Supplementary Note: Residue edits in a 72-residue minibinder against a DUF7341 domain-containing protein

The binder covers a mostly helical face of the target. A greasy strip of leucine, isoleucine, alanine and valine runs along it, flanked by acidic and basic side chains, with a tryptophan and a histidine towards one end and proline-bearing loops nearby. The target is a DUF7341 domain-containing protein from Micromonosporaceae. All structures and outcomes below were computed, not measured, so experiments might disagree.

Target sequence: MMTPTAHADTLTADVDQLTKPIHVAIQGRIITHPSLLDALRDACTPSANSGGNITRRAPTSRPPARLDTIDRLAEIYVGISTWHSRLNLPSPPRNADWQKAVLRAFPAAVPDLAPAIADYLRDEIHDWWRVAAVGSGWRPEQLRKLR

Starting design: HLEGLSPRSRAIAERAQAAAAGDPELQIVFEEQIFHLDELKGSLSDEEIRQSLRRLLRAIERARARQRRERR

Predicted complex (target, then binder):
Amino acid sequence: MMTPTAHADTLTADVDQLTKPIHVAIQGRIITHPSLLDALRDACTPSANSGGNITRRAPTSRPPARLDTIDRLAEIYVGISTWHSRLNLPSPPRNADWQKAVLRAFPAAVPDLAPAIADYLRDEIHDWWRVAAVGSGWRPEQLRKLR
Amino acid sequence: HLEGLSPRSRAIAERAQAAAAGDPELQIVFEEQIFHLDELKGSLSDEEIRQSLRRLLRAIERARARQRRERR
Repeated sequence: MMTPTAHADTLTADVDQLTKPIHVAIQGRIITHPSLLDALRDACTPSANSGGNITRRAPTSRPPARLDTIDRLAEIYVGISTWHSRLNLPSPPRNADWQKAVLRAFPAAVPDLAPAIADYLRDEIHDWWRVAAVGSGWRPEQLRKLR
Repeated sequence: HLEGLSPRSRAIAERAQAAAAGDPELQIVFEEQIFHLDELKGSLSDEEIRQSLRRLLRAIERARARQRRERR
């Protein structure tokens, strides 16, 4: 059962996890994971710190998960850019983090939107959240427990 | 840099680049996709590259069409 307050809480939580580091308490320690957008971007490229293992598994001739991840990331970025234009928001910084900065501004714009448009934007952001979570190896249930 | 693509793949990439022209955010998305495809080119067939470029082209074209519809 959803109320207007629950819609706002879900939107803010989705944007926070997409754009900000995610902290997990494990056995008395706090482990910091990248934001979901950064984790999805990391899944597109090899980690510079993972190359110390001299044991190699047989190479795959195709890394299909990585190609699918690249395509999904681009689609999310295009979606963020599309809504940036629709919302008439200020120009973001020109750097590799423009997507996070732009997306962080979306929740403040939602109260000014017609209700049907606001619902569509919430649904689109939630879809981006789900795609980024799955593409970076998170289960959505794990992420919801952290809210 | 599109020079490493087959002629068919380059043609699609050039269309996507043209579709993104005049929109700095979409230009960056295009450039990042090209960078990622270049990193994977030794592992990808030309057909896989073309399919990825076609998806990118469609996404950018849809975004530009929505921008034009929202103009008065």

Two binder helices, the second and third, met this face in the starting model. On helix 2, Glu25 reached target Ser81, His84 and Trp98, Val29 lay against Ala74, Tyr77 and Trp98, and Leu40 covered Arg66 and Ile70. On helix 3, Ser52 and Arg55 engaged Asp71, while Glu70 paired with Arg86. Each trial was compared with the reference, the best design so far, which changed only when a trial surpassed it.

1. Trial 1 combined Leu26Met on helix 2 with Glu70Ile near the end of helix 3. Leu26 had packed against target Val78, and Glu70 had formed a salt bridge with Arg86. Computed binding went down sharply, and the reference was kept. Met26 still met Val78 and Ile70 still lay on Arg86, but the salt bridge was gone, the pose shifted, and Val29 lost Ala74 and Trp98. Losing the charge pairing with Arg86 may have contributed, though the two edits cannot be separated.

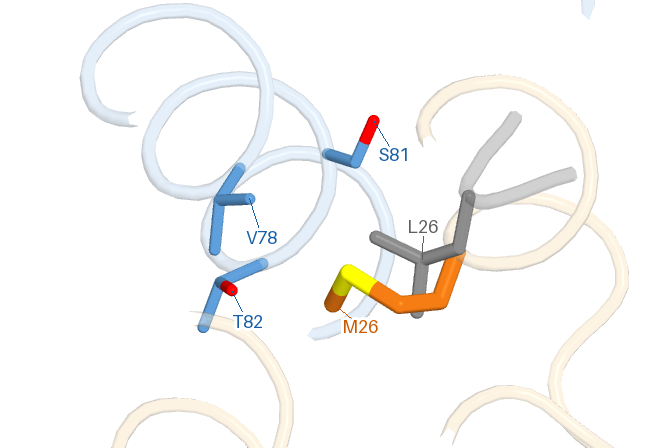
Close-up of Leu26Met, with the old side chain in gray, the new one in orange and target residues Val78, Ser81 and Thr82 in blue. In every panel, a dashed line is a polar contact in that particular model; only those that persist from model to model count as bonds in the text.

2. Trial 2 made a single edit, Gln33Phe, in the middle of helix 2. Gln33 had packed on target Ile70 and hydrogen-bonded to Asp71. The predicted effect was strongly negative, so the reference did not change. No reliable placement emerged for Phe33, so its contacts are unknown. A likely reason is that phenylalanine, though able to pack on Ile70, offers nothing polar to the neighbouring acid.

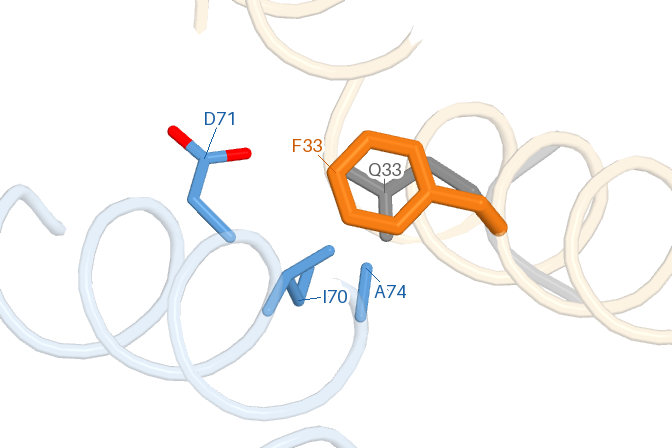
Close-up of Gln33Phe, the variant laid onto the earlier design's pose, with target residues Ile70, Asp71 and Ala74.

3. Trial 3 paired two helix 3 edits, Glu48Asp and Ala59Val. Glu48 had bridged to target Arg62 and packed on Leu67; Ala59 had rested on Val78. The modelled interface deteriorated, and the earlier reference was retained. Asp48 kept Leu67 but not the salt bridge, perhaps because its side chain is shorter. Val59 touched Glu75 as well as Val78, while Gln33 lost both Ile70 and Asp71. Which edit mattered more is unresolved.

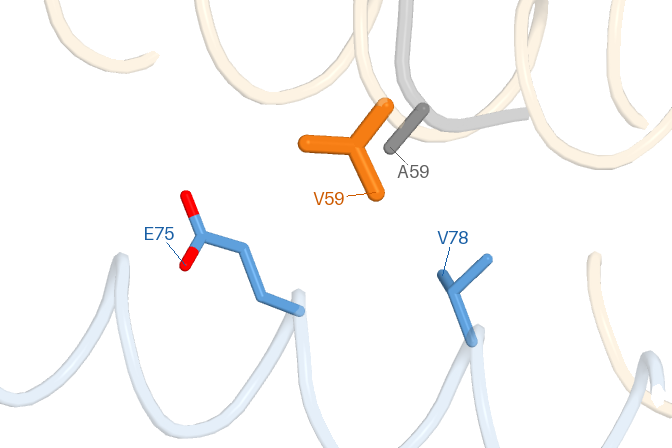
Close-up of Ala59Val, with target residues Glu75 and Val78.

4. Trial 4 tested Leu56Lys, also on helix 3, where the leucine had made only slight contact with target Ala74. Computed binding fell by a large margin; the reference stood. The binder took up a different pose, in which Lys56 formed a salt bridge with Glu124. The new charge was probably a poor substitute for a greasy side chain near Ala74, and one new ion pair did not compensate in the prediction.

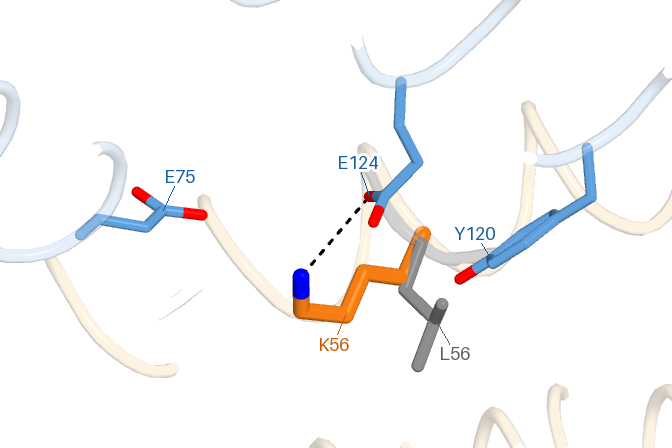
Close-up of Leu56Lys, the old binder laid onto the new pose, with target residues Glu75, Tyr120 and Glu124.

5. Trial 5 joined Glu25Trp to Leu40Asp, at opposite ends of helix 2. Glu25 had hydrogen-bonded to target Ser81 and His84 and packed on Trp98, while Leu40 had covered Arg66 and Ile70. The predicted effect was negative and large, leaving the reference in place. Neither new side chain could be placed with confidence. An acid facing Ile70 would be a poor match in polarity, but the tryptophan may have done as much harm.

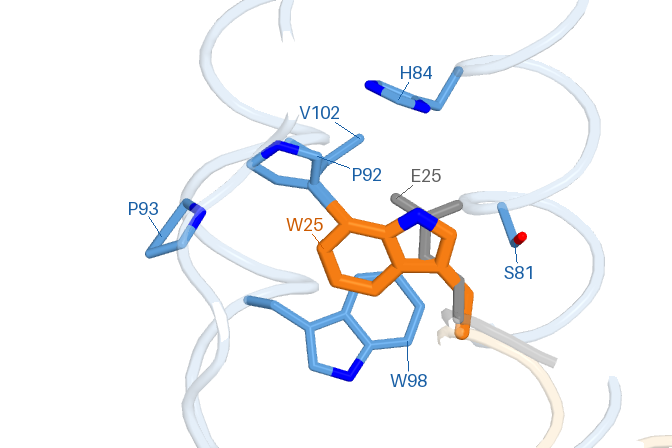
Close-up of Glu25Trp, with target residues Ser81, His84, Pro92, Pro93, Trp98 and Val102.

6. Trial 6 carried one edit, Val29Trp, on helix 2. Val29 had sat against target Ala74, Tyr77 and Trp98. The modelled interface deteriorated greatly, and the design was not carried forward. The model gave no dependable position for Trp29. Size is the simplest explanation: tryptophan is far bulkier than valine, and this spot was already in close contact with three target residues.

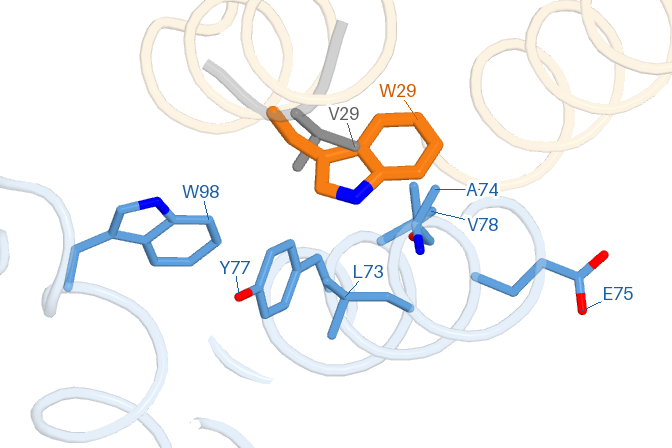
Close-up of Val29Trp, the variant laid onto the earlier design's pose, with target residues Leu73, Ala74, Glu75, Tyr77, Val78 and Trp98.

7. Trial 7 introduced Arg66Ile towards the end of helix 3, where the arginine had packed on target Thr82. Computed binding went up, and this design became the new reference. Ile66 packed on both Thr82 and Arg86, and Arg55, elsewhere on the helix, gained a salt bridge with Glu75. The edit removed a positive charge from the neighbourhood of the target's own Arg86, which may have eased repulsion there.

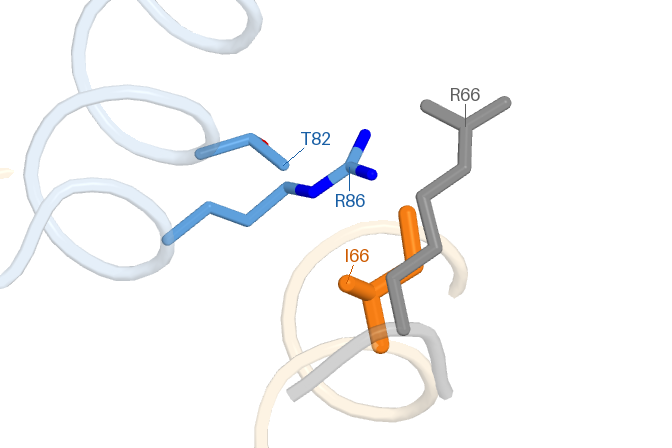
Close-up of Arg66Ile, with target residues Thr82 and Arg86.

8. Trial 8 combined Leu40Val on helix 2 with Leu44Arg in the following loop. In the reference, Leu40 packed on target Ile70 and Leu44 on Leu67. The predicted effect was strongly negative, so the Ile66 design remained the reference. Val40 touched Pro46 and Ile70, and Arg44 still lay on Leu67. Gln33, however, gave up its hydrogen bond to Asp71 for one to the backbone of Ile70. Placing a charge against greasy Leu67 may have been costly, but the smaller Val40 could share the blame.

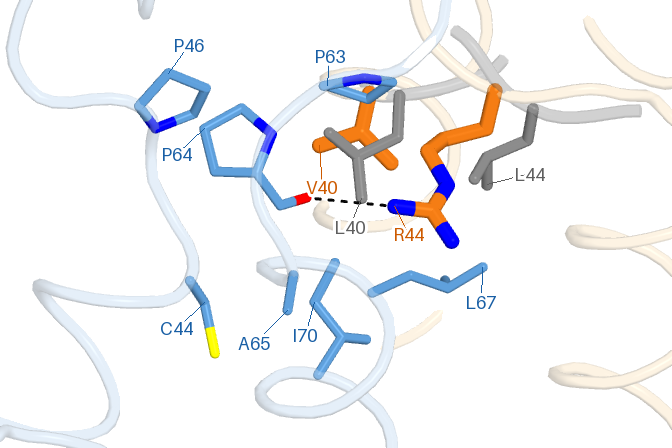
Close-up of Leu40Val and Leu44Arg, with target residues Cys44, Pro46, Pro63, Pro64, Ala65, Leu67 and Ile70.

9. Trial 9 placed two polar residues on helix 2, Leu26His and Leu37Arg. Leu26 had packed on target Val78, whereas Leu37 had only grazed Leu67. Computed binding dropped heavily, and the reference was unchanged. Neither replacement had a trustworthy position. Both edits exchanged a greasy side chain for a polar one, a plausible cause of the loss, but the trial does not show which was responsible.

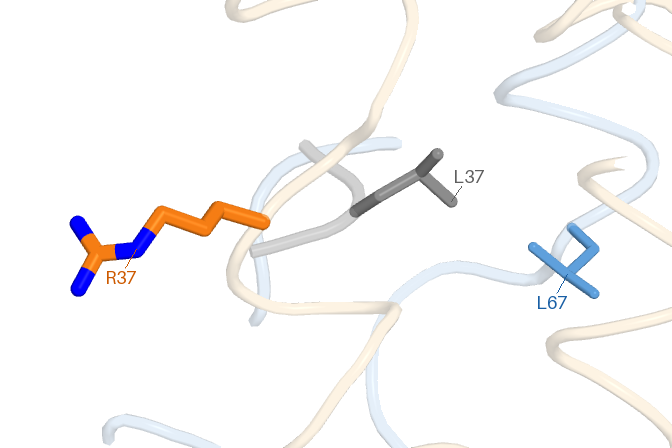
Close-up of Leu37Arg, the variant laid onto the earlier design's pose, with target residue Leu67.

10. Trial 10 changed Gln27 to glutamate (Gln27Glu) on helix 2, at a position with no steady contact to the target. Computed binding was essentially unchanged, and the reference was kept. Glu27 made no steady contact either, which fits the flat result. Arg55 did lose its salt bridge with Glu75 and its packing on Asp71, changes that the edit itself does not explain.

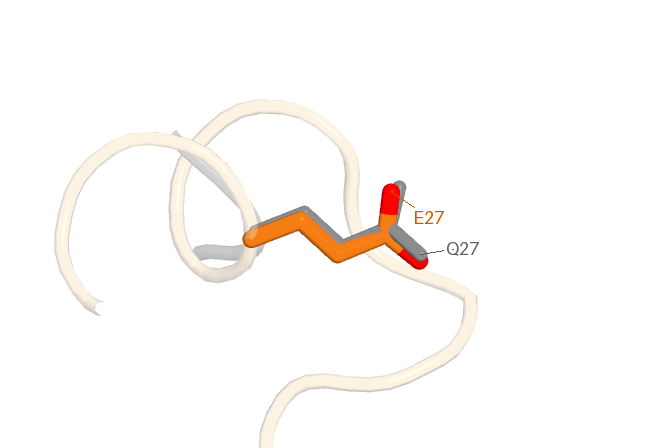
Close-up of Gln27Glu, with no target residue close enough to be drawn.

11. Trial 11 reversed a charge late in helix 2 with Glu39Arg. Glu39 had packed on target Pro46, in a loop. The predicted effect was close to neutral, and the edit was not adopted. Arg39 moved its packing to the neighbouring Thr45, and Arg55 again lost Glu75 and the packing on Asp71. Since neither side chain formed a charge pair with the target, the sign of the charge probably mattered little here.

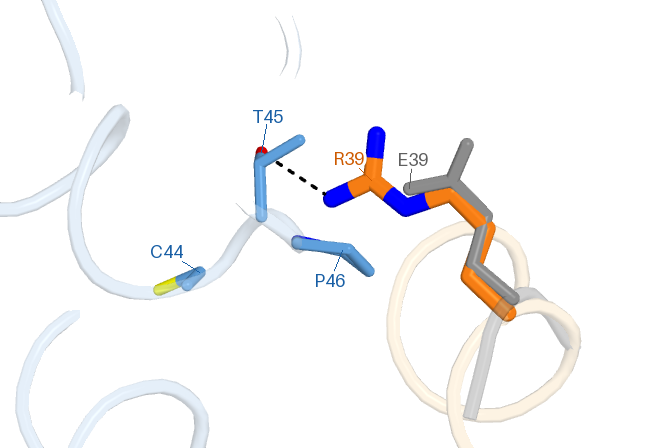
Close-up of Glu39Arg, with target residues Cys44, Thr45 and Pro46.

12. Trial 12 made two neighbouring edits on helix 2, Glu25Asp and Leu26Ile. Glu25 had held target Ser81 and His84 by hydrogen bonds and packed on Trp98; Leu26 had packed on Val78. The modelled interface deteriorated severely, and the reference stayed put. Asp25 kept Trp98 and bridged to Arg94, but lost Ser81 and His84, and Ile26 made only faint contact with Ser81. Ile28 and Val29 both came away from Trp98. The shorter acid may have lacked reach, although Leu26Ile could also have contributed.

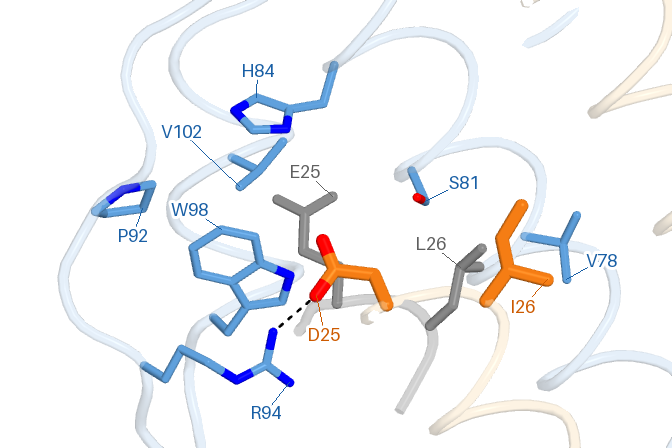
Close-up of Glu25Asp and Leu26Ile, with target residues Val78, Ser81, His84, Pro92, Arg94, Trp98 and Val102.

13. Trial 13 joined Gln33His to Ser43Glu, both on helix 2. In the reference, Gln33 hydrogen-bonded to target Asp71, and Ser43 had no steady contact. Computed binding went up, and the pair entered the reference. His33 packed on Ile70, Asp71 and Ala74, while Glu43 packed on Pro63. Histidine may suit this spot because its ring can pack while remaining polar beside Asp71, unlike phenylalanine's. Glu43 could also have helped.

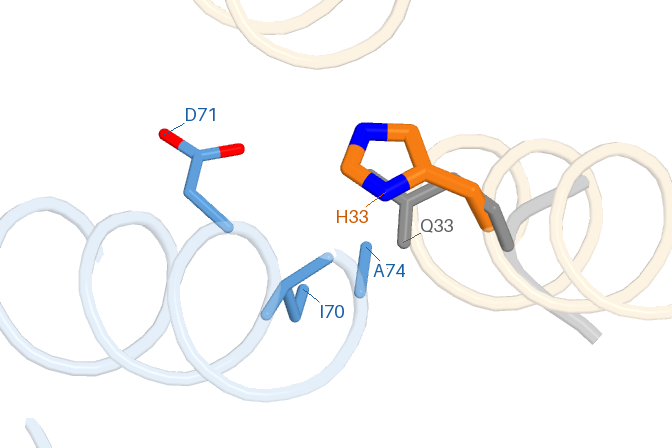
Close-up of Gln33His, with target residues Ile70, Asp71 and Ala74.

14. Trial 14 combined Phe35Tyr on helix 2 with Leu44Ala in the loop. Phe35 had no steady target contact, and Leu44 had packed on target Leu67. Computed binding held level, so the reference was retained. Tyr35 still touched nothing steadily, and Ala44 packed on Pro64. Leu40 gained contact with Leu67, which may have offset the smaller side chain, although Arg55 lost its salt bridge with Asp68.

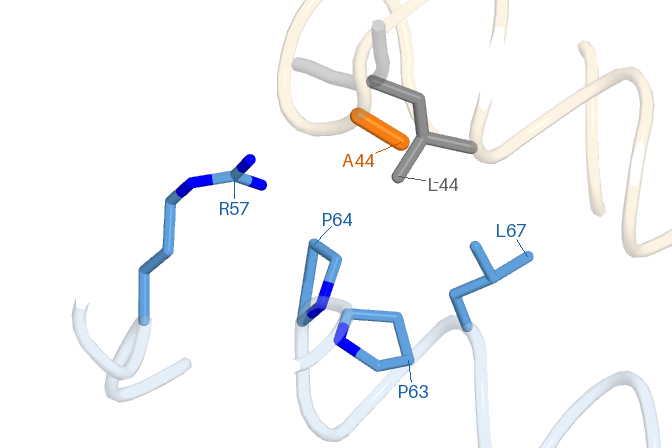
Close-up of Leu44Ala, with target residues Arg57, Pro63, Pro64 and Leu67.

15. Trial 15 placed an acid at the start of helix 2 with Pro24Glu. Pro24 had no steady contact in the reference. The prediction barely moved, and the edit was left out. Glu24 packed on target Arg94 and formed a salt bridge with it, a sensible pairing of charges. The gain may have been cancelled by the cost of stripping water from both partners.

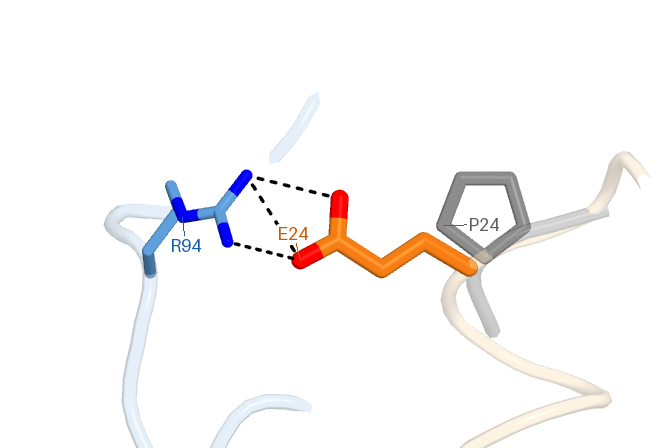
Close-up of Pro24Glu, with target residue Arg94.

16. Trial 16 reversed the charge at one contact position on helix 2, Glu25Lys. Glu25 had hydrogen-bonded to target Ser81 and His84 and packed on both, as well as on Trp98. Computed binding was much the same, and the reference stood. Lys25 kept the hydrogen bond to His84 and all the packing, and added Pro92. A long, polar side chain thus seemed to serve here with either charge.

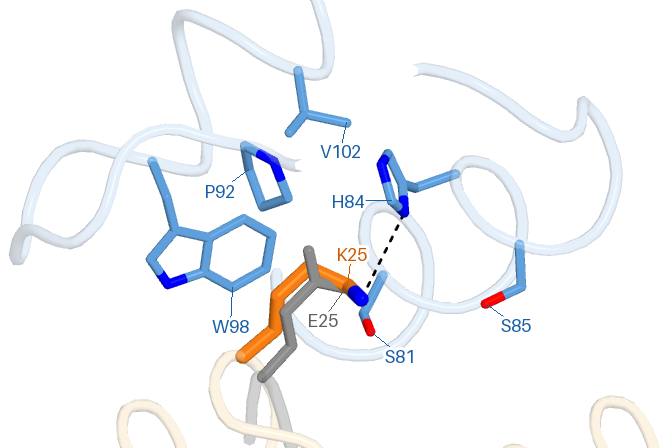
Close-up of Glu25Lys, with target residues Ser81, His84, Ser85, Pro92, Trp98 and Val102.

The overall best was therefore the design from trial 13, carrying Arg66Ile, Gln33His and Ser43Glu. Its predicted improvement over the starting design was large.

Final design: HLEGLSPRSRAIAERAQAAAAGDPELQIVFEEHIFHLDELKGELSDEEIRQSLRRLLRAIERARAIQRRERR

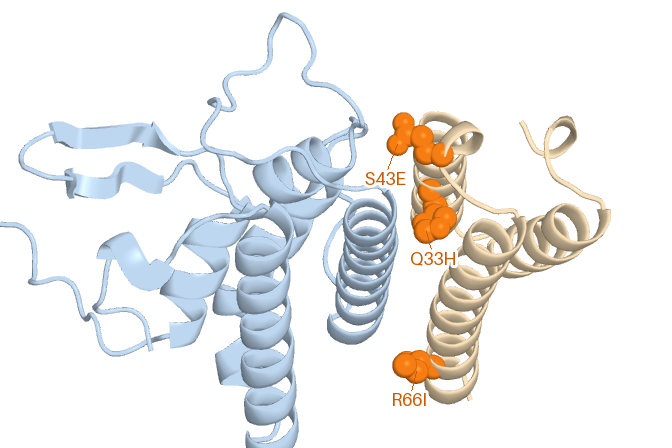
The whole final complex, with the target in pale blue, the binder in pale orange and the side chains that differ from the start as orange spheres.

What this target wants from a binder, as far as these predictions go, is a greasy core edged with well-placed polar groups. On helix 2, they favor a compact side chain at position 29, against Ala74, Tyr77 and Trp98, and caution against tryptophan there. Position 33 calls for a group that both packs on Ile70 and stays polar beside Asp71; histidine was favored, though alongside Ser43Glu. Position 25 appears to need length and polarity more than a particular charge.

Leucine looks the safest choice at positions 26 and 40, over Val78 and Ile70, but every replacement there was tested together with another edit. In the loop, position 44 accepted alanine alongside Phe35Tyr; arginine appeared only in a poor pair. On helix 3, the predictions favor isoleucine at 66, by Thr82 and Arg86, and a greasy residue at 56. Keeping the acids at 48 and 70 is prudent, although their replacements were never tested alone. Arg55, never edited, paired with Asp68, Asp71 and Glu75 in the final model.

The clearest things to avoid are a lysine at 56, a purely greasy ring at 33 and excess bulk at 29. Positions 24, 27 and 39 had little influence, and even a new salt bridge at 24 brought no predicted gain.